# An antibody Fv against a FeoA-like domain

The surface this antibody covers belongs to a bacterial ferrous iron transporter FeoA-like domain-containing protein. It brings together charged side chains on helices, a hydrophobic patch on strands, and a loop bearing a histidine. All structures and binding effects described here come from prediction, not measurement.

Target: MALVEVNKGIKVVLNNIAYGASLKRKLQDMGLTPGVEFTVISKTSHGPLIIELRGARVALGRGIAEKIDVSIA

Starting Fv: VH: QITLKESGPTLVKPTQTLTLTCTVSGFSLTEFNVHWIRQPPGKALEWLGVIKYDDDKDYNAAFMSRLTITKDNSKNQVVLTMNNMDPVDTATYYCARGLIATNIFRYWGQGTLVTVSS VL: DIQMTQSPSSLSASVGDRVTITCKASQDINKYLAWYQQKPGKAPKLLIYDATILGTGVPDRFSGSGYGTDFTFTISSLQPEDIATYFCQQHLSETLTFGQGTKLEIK

Here is the predicted structure of the unmutated complex.
Amino acid sequence: MALVEVNKGIKVVLNNIAYGASLKRKLQDMGLTPGVEFTVISKTSHGPLIIELRGARVALGRGIAEKIDVSIA
Amino acid sequence: QITLKESGPTLVKPTQTLTLTCTVSGFSLTEFNVHWIRQPPGKALEWLGVIKYDDDKDYNAAFMSRLTITKDNSKNQVVLTMNNMDPVDTATYYCARGLIATNIFRYWGQGTLVTVSS
Amino acid sequence: DIQMTQSPSSLSASVGDRVTITCKASQDINKYLAWYQQKPGKAPKLLIYDATILGTGVPDRFSGSGYGTDFTFTISSLQPEDIATYFCQQHLSETLTFGQGTKLEIK
Repeated sequence: MALVEVNKGIKVVLNNIAYGASLKRKLQDMGLTPGVEFTVISKTSHGPLIIELRGARVALGRGIAEKIDVSIA
Repeated sequence: QITLKESGPTLVKPTQTLTLTCTVSGFSLTEFNVHWIRQPPGKALEWLGVIKYDDDKDYNAAFMSRLTITKDNSKNQVVLTMNNMDPVDTATYYCARGLIATNIFRYWGQGTLVTVSS
Repeated sequence: DIQMTQSPSSLSASVGDRVTITCKASQDINKYLAWYQQKPGKAPKLLIYDATILGTGVPDRFSGSGYGTDFTFTISSLQPEDIATYFCQQHLSETLTFGQGTKLEIK
């Protein structure tokens, strides 16, 4: 499922990132690599998603979150 | 595989109560909201209401006096009840899963046509 | 309630044509507009939300633009499988409202 669909408080596993090589590499460099676990900390009806990745909070735009494929952990 | 499926009667008489059941698979009702949306033949979609993951509910004001949405998380079922049906309520009824914070619908049931006539 | 008005109500075009459909909101809805495709006898399919975000698995010939009250949906090169009715939906308010639809036919 797309990360943008995941409710707050849910832990997920990254499957894939459906972007071109440049943006995909930038996301992977911050730790969004296949198999990584992270938690959706907050989302609002109109704002970005906030995730907790390796103890750090990261804001992801909804367009980016649409292209990140995850499974619920 | 995420699926939603509407079931219930396809013919209802005026003044009767409609009860439709949405059975979901591939996700938990404790984690996602489910909406009811209808489409009269040849007309625009009409949003009816939502039951949220935390049991909170919102209804379209135009229908709220005769509309109830309930769920059973353990049975994966969401139930629409609409009282006092009228021929103008003839429509295809859909259940749909929204993106929880955005109220847009990626996953839809196939829909069920409900005809209200004598 | 926020009223959504689409134009045109119907449109006929040839394969390969650029197709443009517009949607106007009765009040400012920021970027919170979605576009759906609906084929006869089928449920709607989400194509675009937040005016410009293309859904996963949606062909990139589909695009959206706009902000505030005026929004545009574009098919860059019409394909035979694009025969459908297209709807806009505002997703700013909790009472969701849909446009009346635009029927798209191939000449």

Binder residues carry the prefix H: for the heavy chain or L: for the light chain, and target residues carry none. Numbering is sequential along each chain.

In the starting complex, H:R97 forms a salt bridge with E5, H:R106 with E5 and E66, and L:D50 with R62. L:Y49 and L:T56 hydrogen-bond to E66, while L:Y32, L:H91 and L:L92 gather around H46. Each candidate is compared with its parent sequence, the best design up to that point.

## H:E31Y

H:E31Y yields a binder predicted to grip the target more firmly than the starting Fv. This CDR-H1 position keeps its backbone hydrogen bond to N7, but where glutamate rests on I10, tyrosine also reaches I72. An aromatic ring probably suits these hydrophobic strand residues better than a carboxylate does. The change is carried forward.

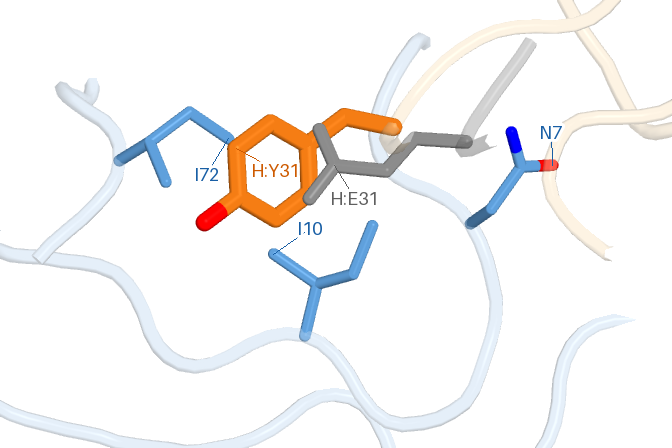
H:E31Y beside N7, I10 and I72, with the old side chain gray, the new one orange and target residues blue. Only one of the repeated predictions is pictured each time, with dashes for its possible hydrogen bonds; some don't hold up in repeat predictions, and the text doesn't count them.

## H:Y31L + H:A101S + L:H91G

Predicted affinity for this combination is reduced. In the parent sequence, H:Y31 covers I10 and I72, H:A101 lies against S45, and L:H91 grazes H46 and R62. The candidate cannot be placed reliably on the target, so its contacts are unknown and no single change can be blamed. None is kept.

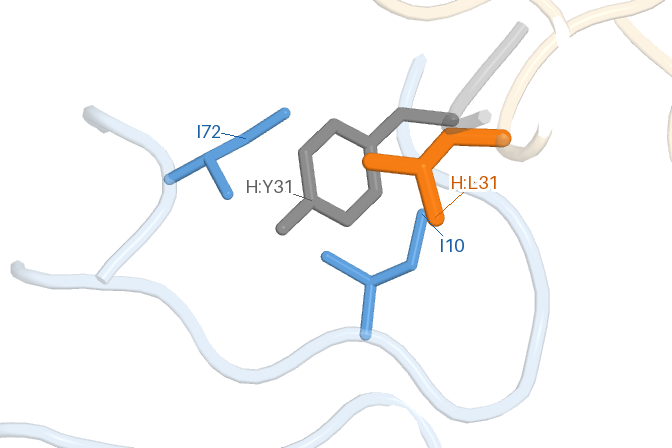
H:Y31L with target residues I10 and I72.

## L:D50G

If L:D50G is applied, binding is expected to fall sharply. The CDR-L2 aspartate forms a salt bridge with R62, which glycine cannot do. No dependable model of the new complex emerges, but leaving the target's arginine without its countercharge is a likely cause. The aspartate stays.

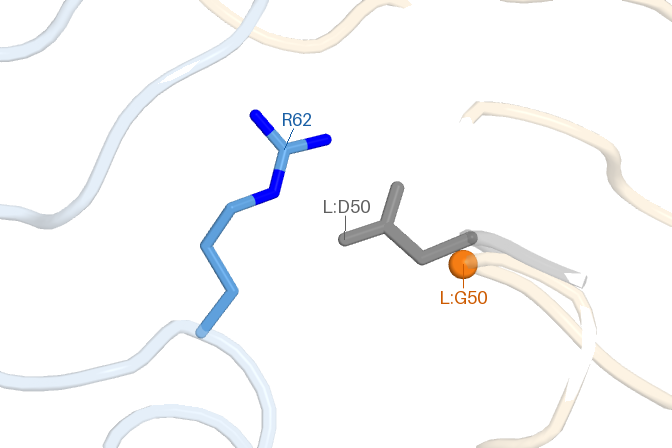
L:D50G near R62, with the candidate laid onto the pose of the parent sequence.

## L:G55N

For L:G55N, the prediction is weaker binding than the parent sequence. This CDR-L2 glycine makes only glancing contact with E66, and the candidate's position on the target is uncertain. The contacts do not explain the loss, and the change is dropped.

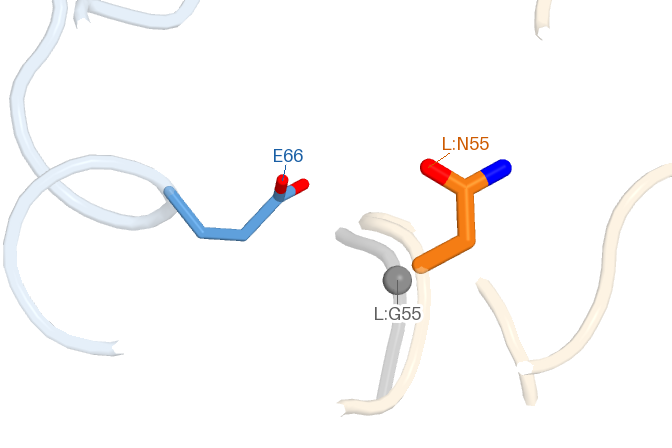
L:G55N with target residue E66.

## L:Y49I

L:Y49I yields a binder predicted to hold the target far less firmly. Although it belongs to the framework, the tyrosine both lies against E66 and hydrogen-bonds to it. Isoleucine has neither the flat ring nor the hydroxyl, which plausibly accounts for the loss, though the new binding geometry is unresolved. Tyrosine is retained.

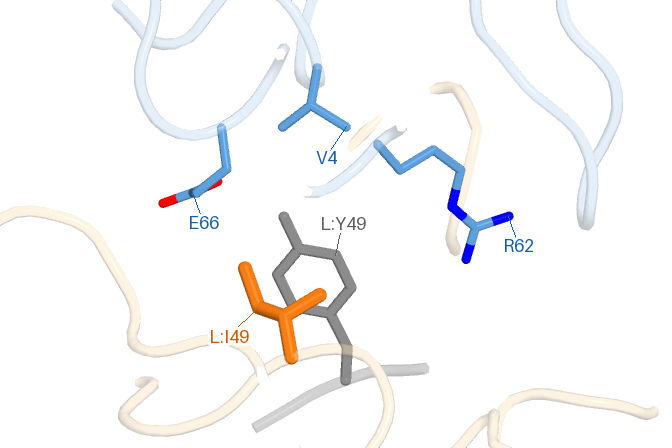
L:Y49I among V4, R62 and E66.

## H:I100Q

Computed affinity with H:I100Q is essentially unaltered. In the current parent sequence, this CDR-H3 isoleucine touches V4, K43 and R62. Glutamine leans on N7 instead, and nearby H:T102 gains a hydrogen bond to R62. The gains and losses seem to offset one another, and the change is not adopted.

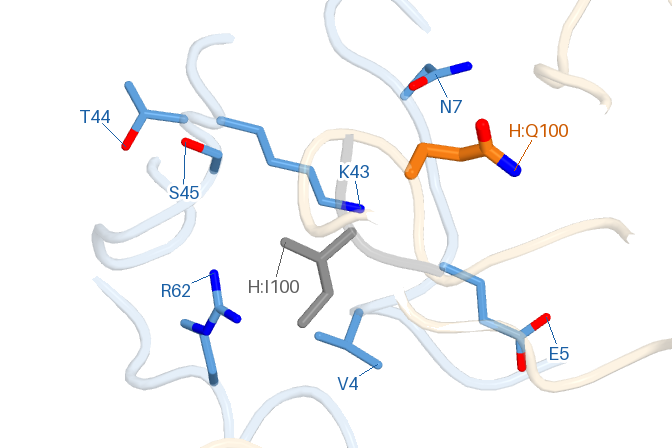
H:I100Q with surrounding target residues, including V4, N7, K43 and R62.

## H:A101S

If H:A101S is applied alone, predicted binding stays about level. Alanine sits against S45, whereas serine only skims N7, K43, T44 and S45, its hydroxyl finding no steady partner. This suggests that the earlier loss with H:Y31L + H:A101S + L:H91G owes more to one or both of the other changes. The parent sequence stands.

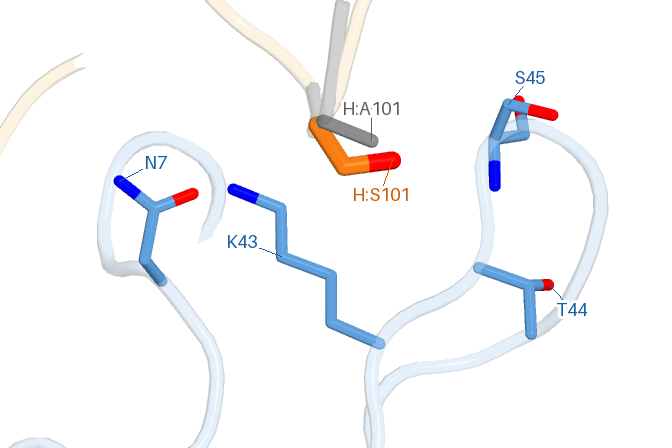
H:A101S beside N7, K43, T44 and S45.

## H:I100G

For H:I100G, the prediction is improved binding. The isoleucine's contacts with V4, K43 and R62 give way to a hydrogen bond between the backbones of the glycine and E5. In addition, H:A101 settles against T44 and H:T102 hydrogen-bonds to R62.

Glutamine also brings that R62 bond, with no net benefit, so the close approach of the backbone to E5 is the likelier explanation. Glycine's small size and flexibility may allow a fit that either longer side chain prevents. The change joins H:E31Y in the parent sequence.

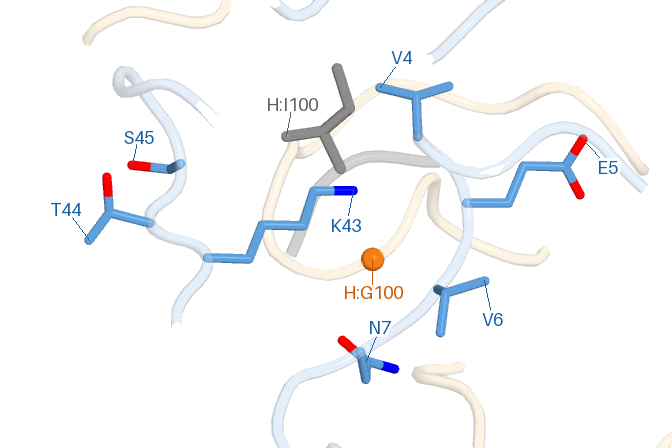
H:I100G with target residues V4 to N7 and K43 to S45.

## L:Y32R

L:Y32R yields a binder with a far weaker predicted grip. Arginine preserves the CDR-L1 tyrosine's contact with H46 and its hydrogen bond to that residue's backbone, but it places a positive charge close to R62. The backbone hydrogen bonds from L:H91 and L:L92 to H46 disappear, as does the contact of H:A101 with T44. Repulsion may unsettle the neighborhood even though the position's own contacts survive. The change is discarded.

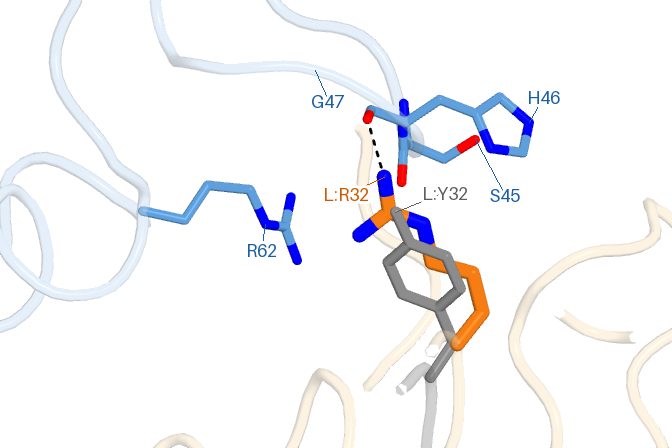
L:Y32R beside S45, H46, G47 and R62.

## H:F32V

Modelled affinity with H:F32V is about the same. The CDR-H1 phenylalanine rests on M1 and I72, while the smaller valine merely brushes N7. A new contact between H:Y53 and I10 may compensate on the same hydrophobic patch. Phenylalanine remains.

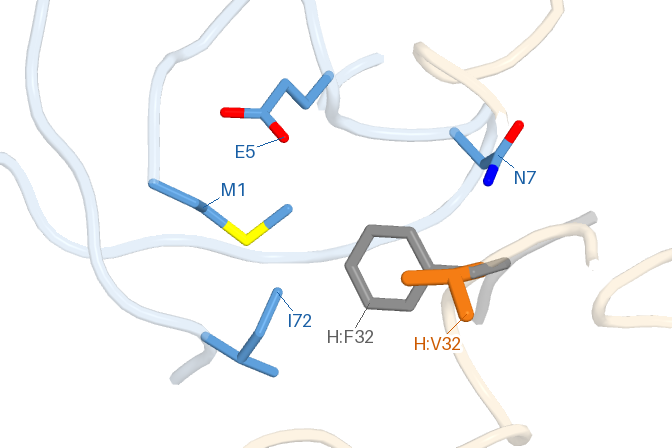
H:F32V among M1, E5, N7 and I72.

## H:L99Y + H:G100Y + H:Y107N

If these changes are applied together, binding is predicted to drop steeply. H:Y99 touches and hydrogen-bonds to E5, but gives up leucine's contact with V4 and its backbone bond to K43. H:Y100 lies against N7, K8 and K43, without glycine's backbone bond to E5. H:N107 has no lasting target contact, where tyrosine engages E5 through both packing and hydrogen bonding.

Contacts elsewhere with T44, R62 and H46 also lapse. Added bulk may displace CDR-H3 while E5 loses support, but the individual effects cannot be separated. The parent sequence is unchanged.

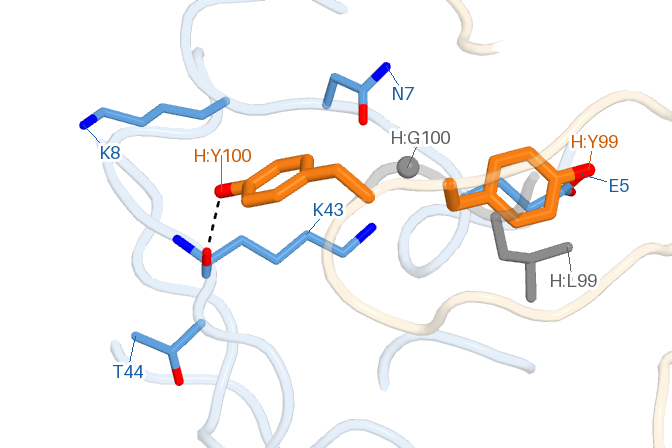
H:L99Y and H:G100Y near E5, N7, K8, K43 and T44, with the parent binder laid onto the new pose.

## H:Y31L + H:R106F + L:K31N

For this combination, the prediction is much weaker binding. It removes the ring that covers I10 and I72, along with the arginine that pairs with E5 and E66. L:K31 has no persistent target contact to lose. The heavy-chain changes are therefore the more plausible causes, although neither is tested alone and the candidate has no trustworthy bound structure. All are set aside.

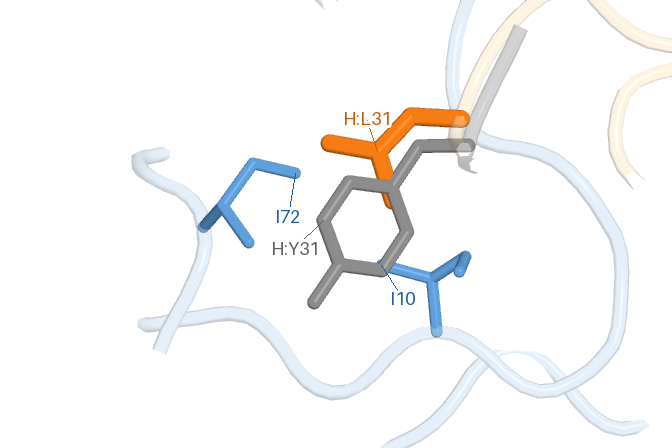
H:Y31L shown against I10 and I72.

## H:T102G

H:T102G yields a binder expected to grip about as firmly as the parent sequence. Threonine touches and hydrogen-bonds to R62, whereas glycine only grazes S45, and H:L99 loses its backbone bond to K43. L:D50 now packs against R62, perhaps making up the difference. The change is not carried forward.

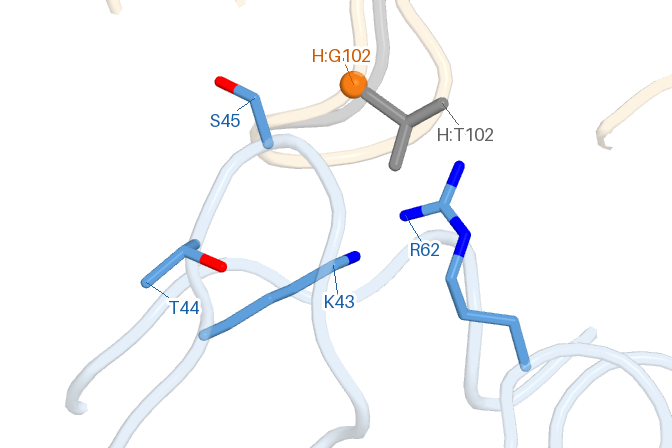
H:T102G beside K43, T44, S45 and R62.

## L:Y32L + L:Y49H + L:T56D

Predicted affinity for this set is compromised. L:L32 contacts S45 and H46 but lacks tyrosine's hydrogen bond to the H46 backbone, and the bonds from L:H91 and L:L92 to H46 are also lost. L:H49 preserves both packing and hydrogen bonding with E66. L:D56 scarcely reaches E66, giving up threonine's hydrogen bonds there, possibly because the like charges repel. The loss could arise at H46, at E66 or at both, and the parent sequence is retained.

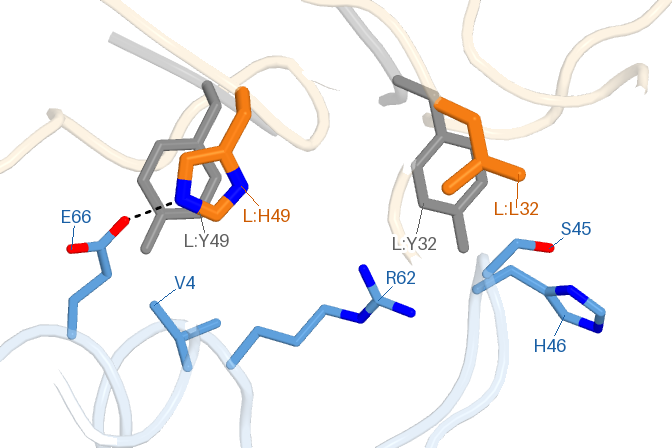
L:Y32L and L:Y49H with V4, S45, H46, R62 and E66.

## H:L99M + H:R106S + L:G55K

If these changes are applied, predicted binding goes up. H:M99 keeps leucine's packing against V4 and E5, though not its backbone bond to K43. H:S106 hydrogen-bonds to E5 in place of arginine's salt bridges with E5 and E66. L:K55, at a position where glycine hardly meets the target, takes over those salt bridges and also lies along E66. Elsewhere, H:Y53 gains contact with I10, H:A101 leaves T44, and L:Y32 loses its hydrogen bond to H46.

In effect, a positive charge moves from the heavy chain to the light chain, where it may be better placed. Lysine's charge and reach could also explain the contrast with L:G55N, but no candidate isolates its contribution. The changes are kept together.

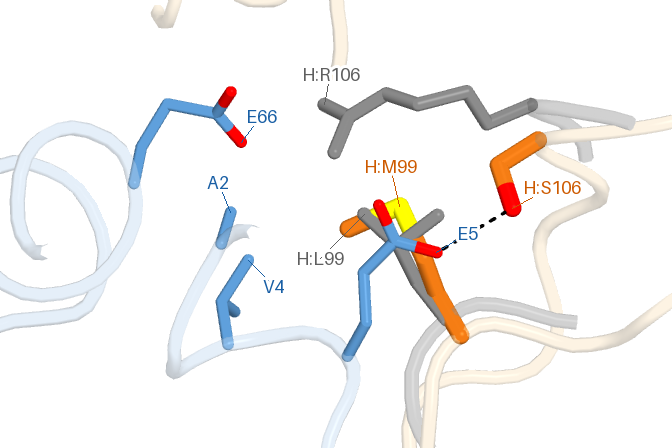
H:L99M and H:R106S beside A2, V4, E5 and E66.

## The resulting design

The best design of the series carries H:E31Y + H:L99M + H:I100G + H:R106S + L:G55K. It is predicted to bind far better than the starting Fv, and its interface is modelled with confidence.

Final Fv: VH: QITLKESGPTLVKPTQTLTLTCTVSGFSLTYFNVHWIRQPPGKALEWLGVIKYDDDKDYNAAFMSRLTITKDNSKNQVVLTMNNMDPVDTATYYCARGMGATNIFSYWGQGTLVTVSS VL: DIQMTQSPSSLSASVGDRVTITCKASQDINKYLAWYQQKPGKAPKLLIYDATILKTGVPDRFSGSGYGTDFTFTISSLQPEDIATYFCQQHLSETLTFGQGTKLEIK

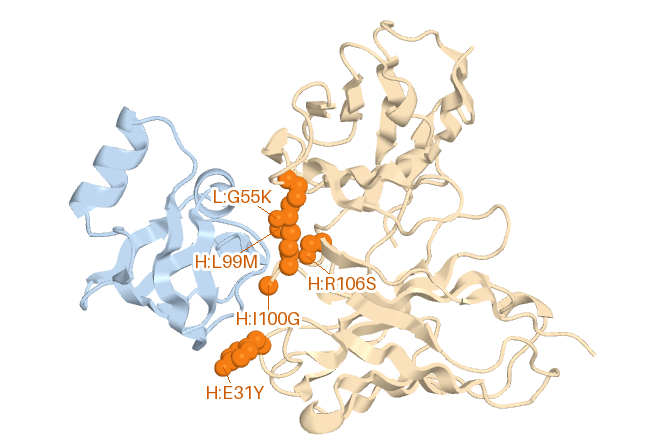
The whole final complex, with the target pale blue, the binder pale orange and the side chains that differ from the start as orange spheres.

## What this target wants from a binder

The predictions favor matching the charges on the target's helices. E5 and E66 take positive partners, here H:R97 and L:K55, supported by hydrogen bonds from H:S106, L:Y49 and L:T56. R62 takes an acidic partner at L:D50.

Around these pairs, they favor an aromatic ring at H:Y31 over I10 and I72, a nonpolar side chain such as H:M99 against V4, and glycine at H:G100, where the backbone meets E5. H46 is enclosed by the neutral ring of L:Y32 and the backbones of L:H91 and L:L92. H:F32, H:A101 and H:T102 each tolerate the replacement tried.

The predictions argue against removing the acid at L:D50, replacing L:Y49 with an aliphatic side chain, bringing positive charge near R62, or putting asparagine at light-chain position 55. With less certainty, because the evidence comes from combined changes, they also disfavor crowding CDR-H3 with large rings, setting an acid beside E66, and withdrawing a positive charge from E5 and E66 without supplying another.